Student: A phenylalanine sits in a loop of our target, the N-terminal domain of rat glutathione S-transferase alpha-4, facing an antibody Fv.

The target sequence is: VKPKLYYFQGRGRMESIRWLLATAGVEFEEEFLETREQYEKLQKDGCLLFGQVPLVEIDGMLLTQTRAILSYLAAKYNLYG

The starting Fv is: VH: QVQLQESGPGLVKPSETLSLTCTVSGFSGTKRADHWVRQAPGKGLEWLGVIYSNGFTHYNTPFTSRLTISVDTSKNQFSLKLSSVTAADTAVYYCARFGNQYDEHWGQGTLVTVSS VL: EIVLTQSPDFQSVTPKEKVTITCRASQQVGFTLHWYQQKPDQSPKLLIKHADRLMSGIPSRFSGSGSGTDFTLTINSLEAEDAATYYCQQSFDGPPTFGQGTKLEIK

Here is the predicted structure of the unmutated complex.
Amino acid sequence: VKPKLYYFQGRGRMESIRWLLATAGVEFEEEFLETREQYEKLQKDGCLLFGQVPLVEIDGMLLTQTRAILSYLAAKYNLYG
Amino acid sequence: QVQLQESGPGLVKPSETLSLTCTVSGFSGTKRADHWVRQAPGKGLEWLGVIYSNGFTHYNTPFTSRLTISVDTSKNQFSLKLSSVTAADTAVYYCARFGNQYDEHWGQGTLVTVSS
Amino acid sequence: EIVLTQSPDFQSVTPKEKVTITCRASQQVGFTLHWYQQKPDQSPKLLIKHADRLMSGIPSRFSGSGSGTDFTLTINSLEAEDAATYYCQQSFDGPPTFGQGTKLEIK
């Protein structure tokens, strides 16, 4: 039910997604990918499509591309207003 | 084994809408991202957009006003409509599905020519 | 948009020779750079993901290297079946983009 965020350690491309969720009051889980091996293990489990991070698991989907993720979340949590 | 097959008219008149369907077989999974990519004759590959399992779409910026990607889960199909086509839209169009463990599945491609 | 520039655009090569193709990204893409092979009238085929990880079923004569902005695809001891066009593709963030392609032909 909670969104789950997959990204390498640090702020980088995921930070805007974290801030959006926090501003919307949405609890989320994170899985930090500290090594290439952790990233590749995630791929073996079928969680990465097109090989991209940031990756957000939400509503039965695995979303990639920061702008796409932000657009989806903004619409879902009614933040365009 | 997963197979993707593009289908649709090979000739489209300028200003009309290019319409293609990708039929997917052999895939068993709940998470997917379905893509359209094209290649103009003698040119490189150009990513057009993606549709996710719940119908959410994201399009490459030059195409946001003309491109619609949709999915019909009951038929295991996803589709592309590109409106207001010109000769510049003549290309081989590929559908692709990215599956588990970074498995890329591409269709064979279909040439669409935009001509009077 | 991240632009990928390949070099060379075209190369005519003798079988058994070593071939090197380069890809330069307009900005940092970390290791999320991939290599595709496309033979005439066929769809693209992924050879190497994440700069240097060879895909299952791909001959060991193919290898990749690099990170950041400069990447290399190497074919050690070229075979006739390797005549194809090769593309790099980045998936760092935003729309995936492809290099312009490098066409290899057999002398």

Tutor: That is target Phe50. Numbering runs sequentially along each chain, and antibody residues are marked heavy or light. Every complex here is modelled, and every binding outcome is predicted rather than measured.

Student: Heavy His58 hydrogen-bonds to target Gln65, heavy Gln101 touches target Lys44, and heavy Tyr102 only grazes the site. Would heavy His58→Asp/Gln101→Gly/Tyr102→Gly be a stronger or weaker candidate?

Tutor: Weaker, by prediction, so the start remains our reference, the best design so far. No reliable pose emerges to separate the three effects.

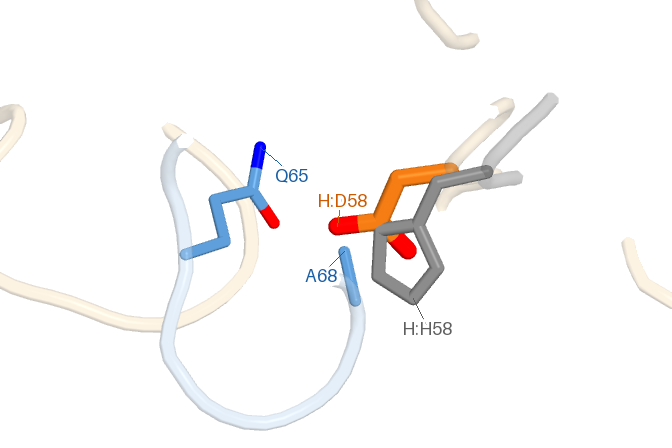
Heavy His58→Asp is overlaid on the reference pose near target Gln65 and Ala68, with the old side chain gray, the new orange and target residues blue. Each close-up shows one of several predicted models, with close polar atoms joined by dashes; the text goes by what most predictions agree on, which may be fewer bonds.

Student: Heavy Arg32 has no stable contact, while heavy Tyr52 lies against target Met61 and Leu63. Does heavy Arg32→Lys/Tyr52→Asn strengthen the hold?

Tutor: No, predicted binding gets weaker. The pose is uncertain, but asparagine probably covers that hydrophobic strand less well than a ring.

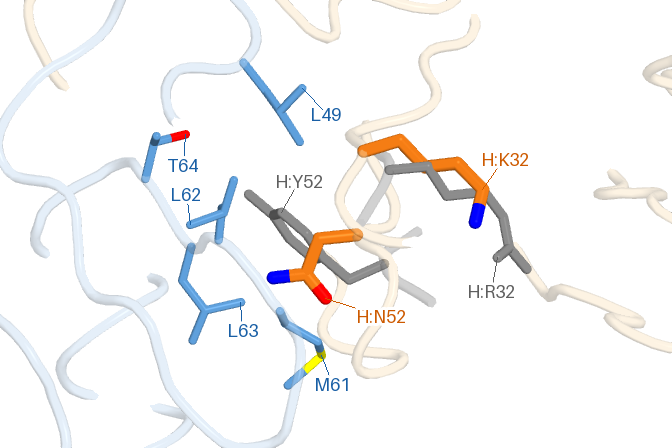
Heavy Arg32→Lys/Tyr52→Asn is overlaid on the reference pose with target Met61 and Leu63.

Student: Light Asp52 forms a salt bridge with target Arg36, and light Phe92 rests on target Arg13. If built, would light Asp52→Ser/Phe92→Leu beat the reference?

Tutor: Probably not; it is expected to fall short. Its contacts are unclear, though losing either the charge or the ring beside an arginine could matter.

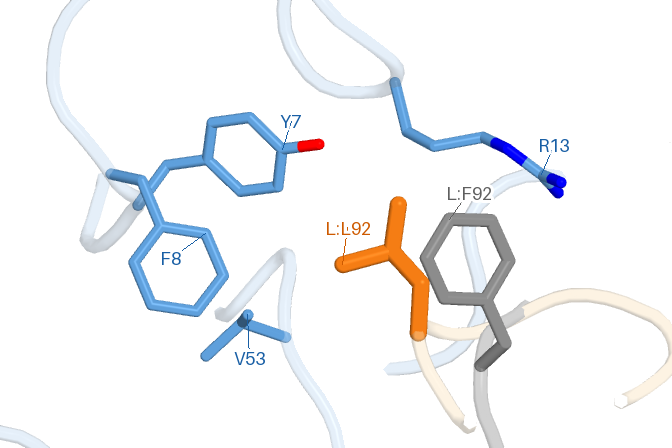
Light Phe92→Leu appears with target Phe8 and Arg13.

Student: Heavy Asn54 touches target Met61 and hydrogen-bonds to target Tyr72; light Ser91 meets target Gln52. Does heavy Asn54→Ile/light Ser91→Leu undermine what the reference does well?

Tutor: Yes, severely, in the prediction. With no dependable pose, I can only suspect the lost hydrogen bond or crowding by leucine.

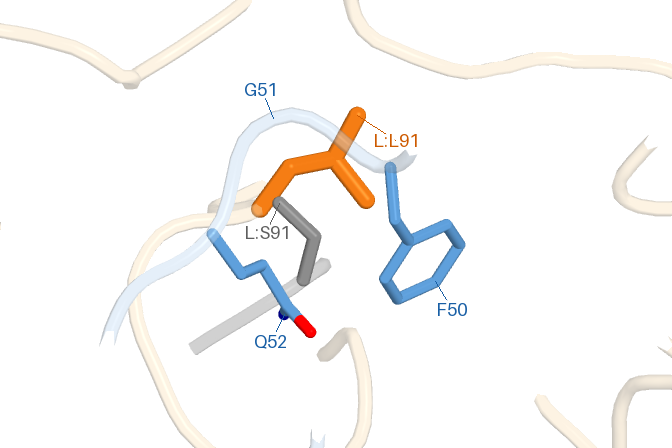
Light Ser91→Leu is shown beside target Phe50, Gly51 and Gln52.

Student: Heavy Phe98 sits against target Leu49 and Phe50, and heavy Asn100 brushes target Gly46. What does heavy Phe98→Tyr/Asn100→His do to binding?

Tutor: It strengthens predicted binding and becomes the reference. The tyrosine contacts target Gly46, Leu48 and Leu49 and hydrogen-bonds to the Leu48 backbone, while the histidine meets target Cys47. Heavy Trp106 also reaches target Phe50. A ring bearing a hydroxyl may suit this loop's greasy side chains and exposed backbone, though either mutation could be responsible.

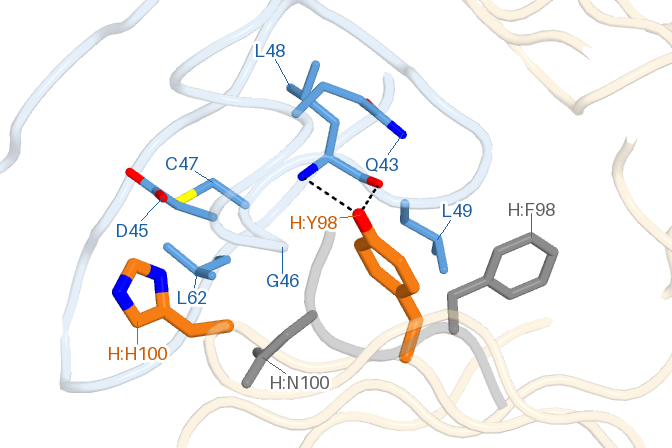
Heavy Phe98→Tyr/Asn100→His appears with target Gly46, Cys47, Leu48 and Leu49.

Student: Beside that tyrosine, heavy His35 touches target Leu49 and Phe50, while heavy Asn54 still bonds to target Tyr72. Should heavy His35→Tyr/Asn54→Met/Tyr98→Trp go into affinity maturation?

Tutor: No; computed binding falls sharply, with no trustworthy pose. Two larger rings may overcrowd the loop, and methionine lacks asparagine's amide.

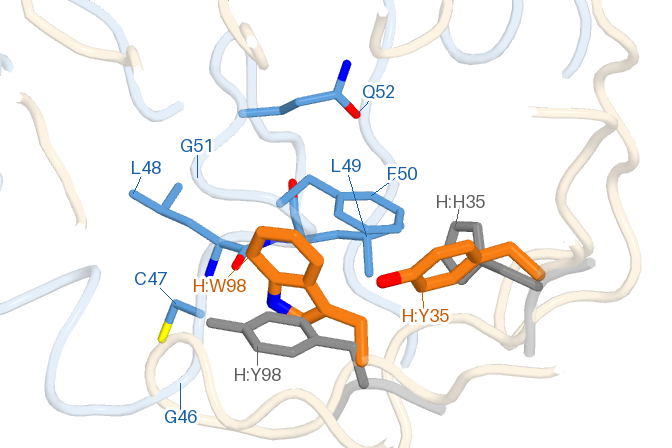
Heavy His35→Tyr/Tyr98→Trp is overlaid on the reference pose near target Leu48, Leu49 and Phe50.

Student: Heavy Phe56 covers target Ala68 and Tyr72, and light Ser91 now hydrogen-bonds to the backbone of target Phe50, Gly51 and Val53. Is heavy Phe56→Pro/light Ser91→Thr a stronger or weaker candidate?

Tutor: Much weaker, the prediction suggests. Its placement is unresolved, but proline could sacrifice aromatic packing on the helix, and threonine's methyl could disturb those bonds.

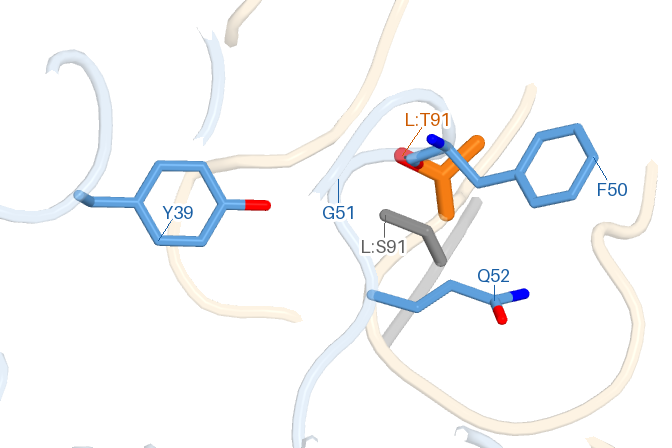
Light Ser91→Thr is drawn with target Phe50, Gly51 and Gln52.

Student: Heavy Gly99 skims target Gly46, and light Phe92 still meets target Arg13. Does heavy Gly99→Phe/light Phe92→Met tighten the hold?

Tutor: No, modelled binding gets far weaker, without a convincing pose. Perhaps the heavy loop needs glycine's flexibility, or the arginine prefers an aromatic neighbor.

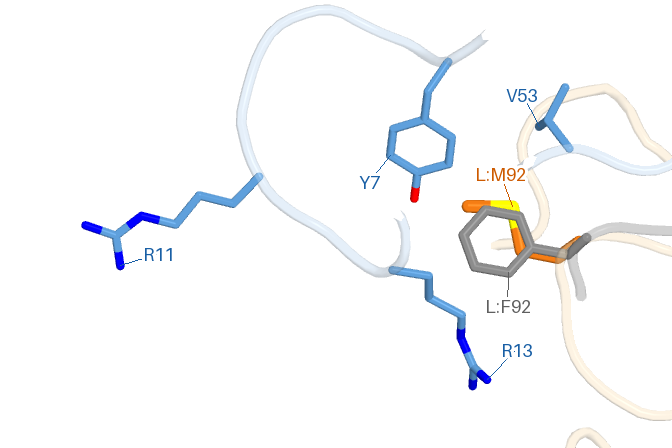
Light Phe92→Met appears near target Tyr7 and Arg13.

Student: Heavy His100 touches target Cys47, heavy Gln101 now lacks a lasting contact, and light Thr32 meets target Tyr39. Would heavy His100→Asn/heavy Gln101→Gly/light Thr32→Leu beat the reference?

Tutor: Most likely, yes; it is predicted to bind better and is carried forward. Leucine keeps the target Tyr39 contact. The pose shifts, bringing heavy Val37, Ala96 and Tyr98 onto target Phe50, while that tyrosine loses its bond to target Leu48. Better enclosure of the phenylalanine may explain the gain, but no single mutation can claim it.

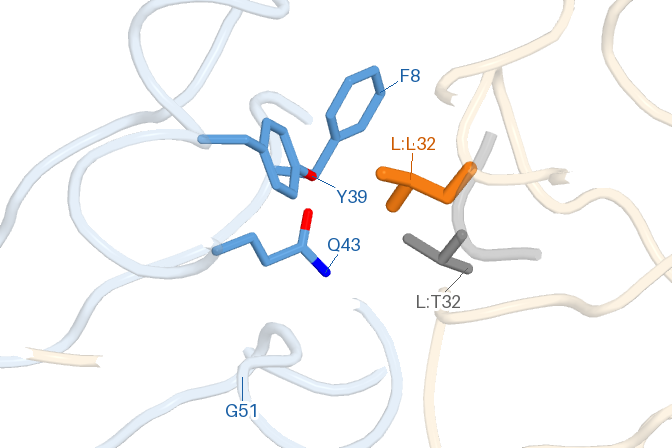
Light Thr32→Leu is shown with target Phe8 and Tyr39.

Student: Heavy Gly99 now grazes target Leu62, and the backbone of light Gly94 hydrogen-bonds to target Gln52. Does heavy Gly99→Asp/light Gly94→Leu undermine the reference?

Tutor: Yes, predicted binding suffers greatly. The new contacts are uncertain; either position may lack room for a side chain.

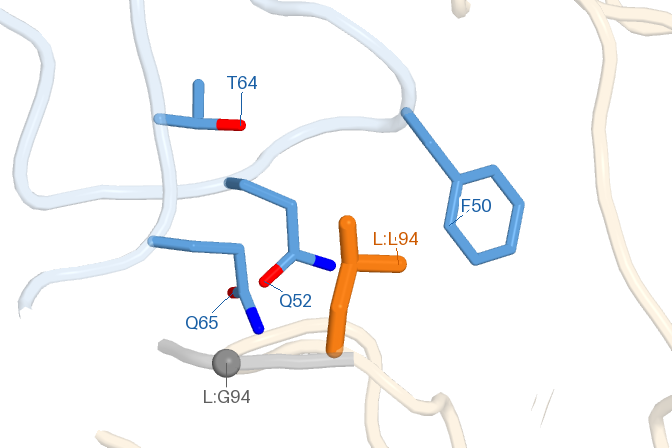
Light Gly94→Leu appears beside target Gln52 and Gln65.

Student: Light Met55 touches target Asp45, while light Gln89 bonds to the target Leu48 backbone and meets target Leu49. What does light Met55→Glu/Gln89→Val do?

Tutor: It weakens computed binding. Glutamate finds no steady partner, and valine meets target Phe50 in a shifted pose where heavy His35, Val37 and Trp47 lose that ring. Repulsion from target Asp45 or the missing hydrogen bond may be the cause.

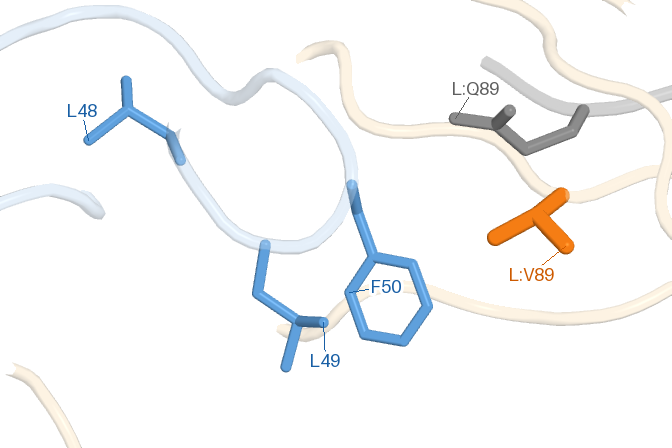
Light Gln89→Val is drawn with target Leu48, Leu49 and Phe50.

Student: Heavy Glu104 touches target Cys47 and hydrogen-bonds to the backbone of target Leu49 and Phe50; light Gly94 bonds to target Gln52. Should heavy Glu104→Gln/light Gly94→Ser enter maturation?

Tutor: No; expected binding drops steeply, and no pose is dependable. Both variants replacing light Gly94 fare badly, which implicates it without isolating it.

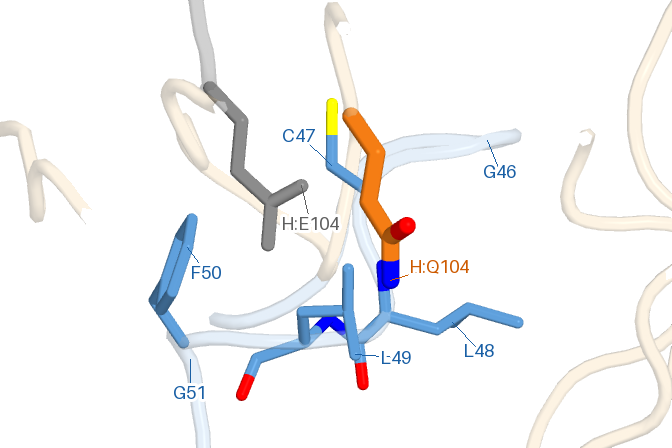
Heavy Glu104→Gln is overlaid on the reference pose near target Cys47, Leu49 and Phe50.

Student: Heavy Tyr102 now lies against target Lys41, Leu42 and Leu62, while heavy Glu104 and light Pro96 both contact target Leu49. Would heavy Tyr102→Asp/heavy Glu104→Asp/light Pro96→Leu be stronger or weaker?

Tutor: Far weaker, by prediction. The pose is undetermined, but losing tyrosine's broad surface or proline's rigidity could be costly.

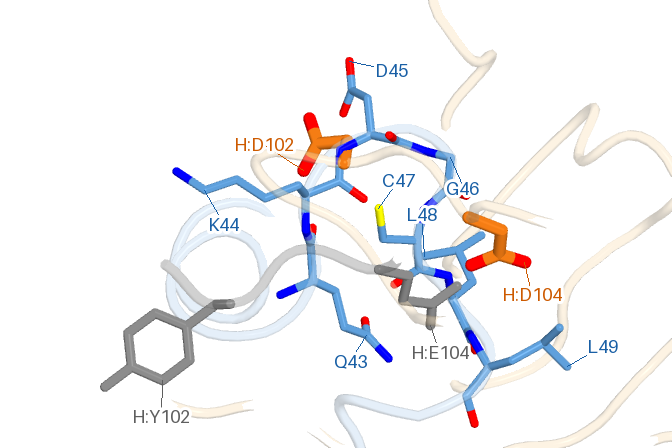
Heavy Tyr102→Asp/Glu104→Asp is overlaid on the reference pose near target Lys44, Asp45 and Cys47.

Student: Starting from those same contacts, does heavy Tyr102→Asp/heavy Glu104→Asn/light Pro96→Leu strengthen the hold?

Tutor: No, modelled binding is again far weaker, with no clear pose. Removing one charge brings no rescue, so the shared mutations may be the trouble.

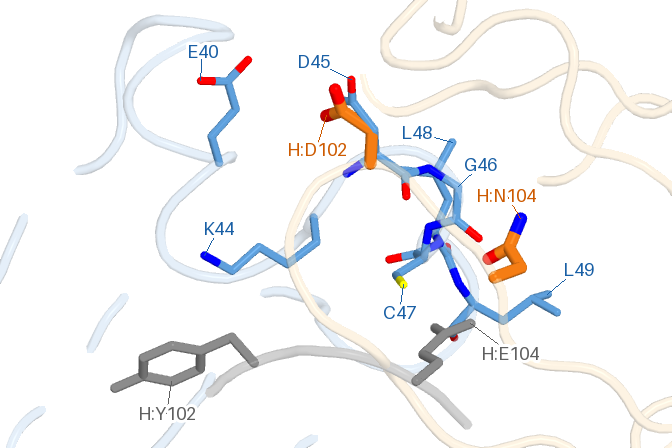
Heavy Tyr102→Asp/Glu104→Asn is overlaid on the reference pose near target Asp45, Cys47 and Leu49.

Student: Heavy Glu104 retains its bonds to the target loop, and light Gly30 has no regular partner. Would heavy Glu104→Ser/light Gly30→Arg beat the reference?

Tutor: Most likely, yes; predicted binding improves, making this the reference. Serine keeps only the target Cys47 contact, arginine rests on target Phe8, and heavy Tyr102 gains a backbone bond to target Lys44. Such gains apparently outweigh the lost bonds and a poorer charge environment around target Asp45, though the two mutations cannot be judged separately.

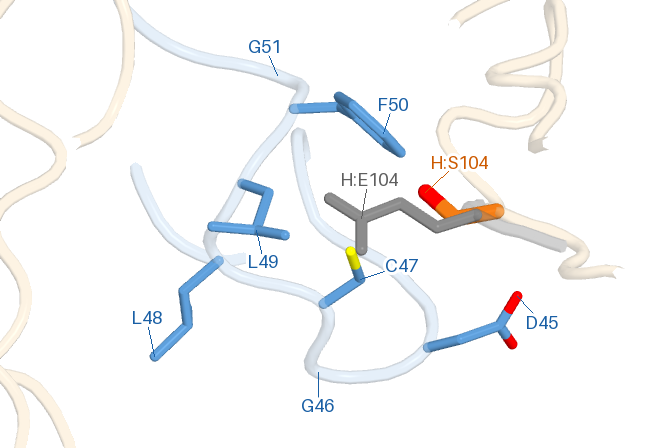
Heavy Glu104→Ser appears with target Cys47, Leu49 and Phe50.

Student: Heavy Tyr52 covers target Met61 and Leu63 and bonds to the target Thr64 backbone; heavy Asn100 brushes target Leu62. Does heavy Tyr52→Asn/Asn100→Ser undermine that?

Tutor: Yes, the predicted loss is large. In a shifted pose, asparagine meets target Leu49, serine bonds to the target Lys44 backbone, and heavy Lys31 loses its salt bridge to target Glu57. Again, the strand seems to favor a ring.

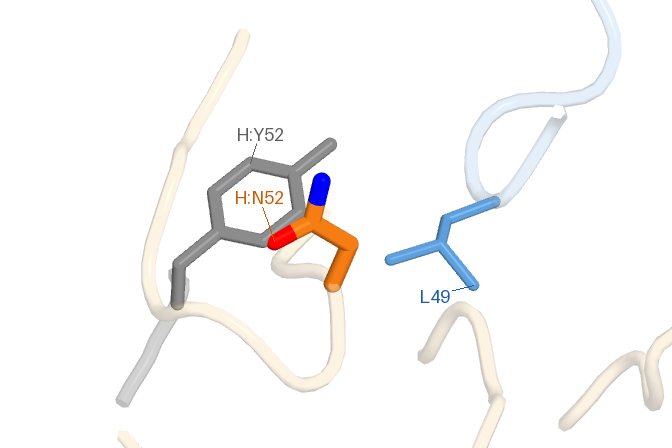
Heavy Tyr52→Asn is shown near target Leu49, with the reference laid onto the new pose.

Student: Heavy Asn54 contacts target Met61 and Tyr72, and heavy Ala96 touches target Phe50. What does heavy Asn54→Asp/Ala96→Ile do?

Tutor: It greatly weakens computed binding. Both positions keep their packing partners, but the hydrogen bond to target Tyr72 disappears and the pose moves. Aspartate lacks the amide's hydrogen-bond donor, and isoleucine may crowd the phenylalanine.

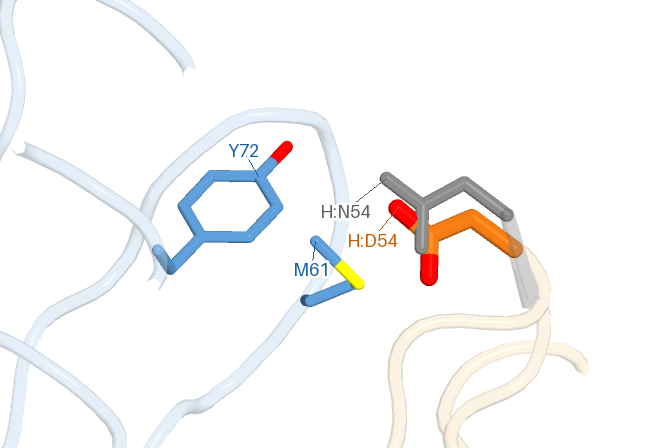
Heavy Asn54→Asp is drawn beside target Met61 and Tyr72.

Student: Heavy Tyr98 now bonds to the target Leu42 backbone and touches target Phe50, Gly51 and Leu62; heavy Ser104 meets target Cys47. Should heavy Tyr98→Met/Ser104→Lys go into maturation?

Tutor: No; it is expected to bind much worse. Methionine lies along target Cys47 to Leu49, lysine bonds to the target Leu48 backbone, and heavy His35 loses target Phe50. The new contacts probably cannot replace the ring and hydroxyl.

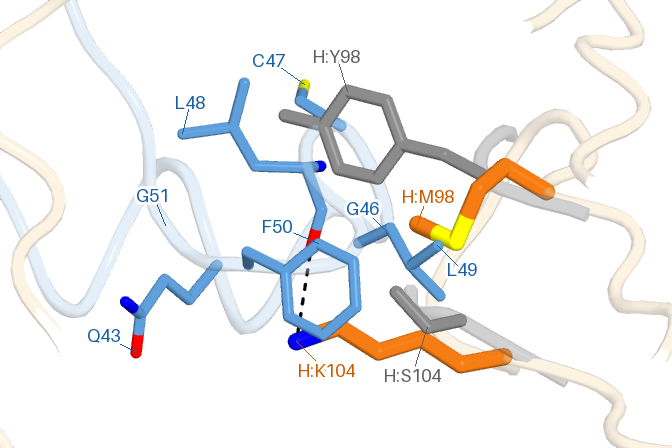
Heavy Tyr98→Met/Ser104→Lys appears with target Cys47, Leu48, Leu49 and Phe50.

Student: Which design is best overall?

Tutor: The one carrying heavy Phe98→Tyr/Gln101→Gly/Glu104→Ser and light Gly30→Arg/Thr32→Leu, with heavy Asn100 restored. It is predicted to bind far better than the start, with a confidently modelled interface.

Its sequence is: VH: QVQLQESGPGLVKPSETLSLTCTVSGFSGTKRADHWVRQAPGKGLEWLGVIYSNGFTHYNTPFTSRLTISVDTSKNQFSLKLSSVTAADTAVYYCARYGNGYDSHWGQGTLVTVSS VL: EIVLTQSPDFQSVTPKEKVTITCRASQQVRFLLHWYQQKPDQSPKLLIKHADRLMSGIPSRFSGSGSGTDFTLTINSLEAEDAATYYCQQSFDGPPTFGQGTKLEIK

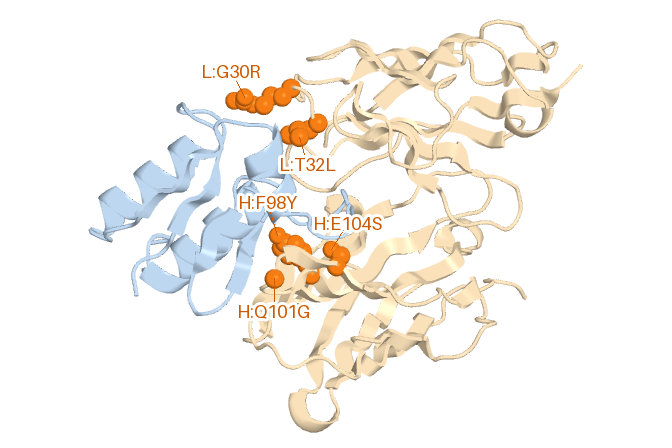
The whole final complex shows the target pale blue, the binder pale orange and side chains differing from the start as orange spheres.

Student: What does this target want from a binder?

Tutor: The predictions favor enclosing target Phe50 with heavy His35, Val37, Tyr98, Trp106 and a small Ala96, while light Gln89 and Pro96 hold the adjoining leucines. They favor aromatics at heavy 52, 56 and 102 against the target's strand and helices, and an amide at heavy 54 for target Tyr72. Charges pair up around these: heavy Lys31 with target Glu57, light Asp52 with target Arg36, light Lys49 and Arg53 with target Glu40, and light Asp93 with target Arg13. Light Arg30 and Leu32 offer long side chains to target Phe8.

Because the mutations come in groups, the cautions are inferences: avoid removing those aromatics or light Phe92, crowding the phenylalanine's pocket, or enlarging heavy Gly99, light Ser91 or light Gly94.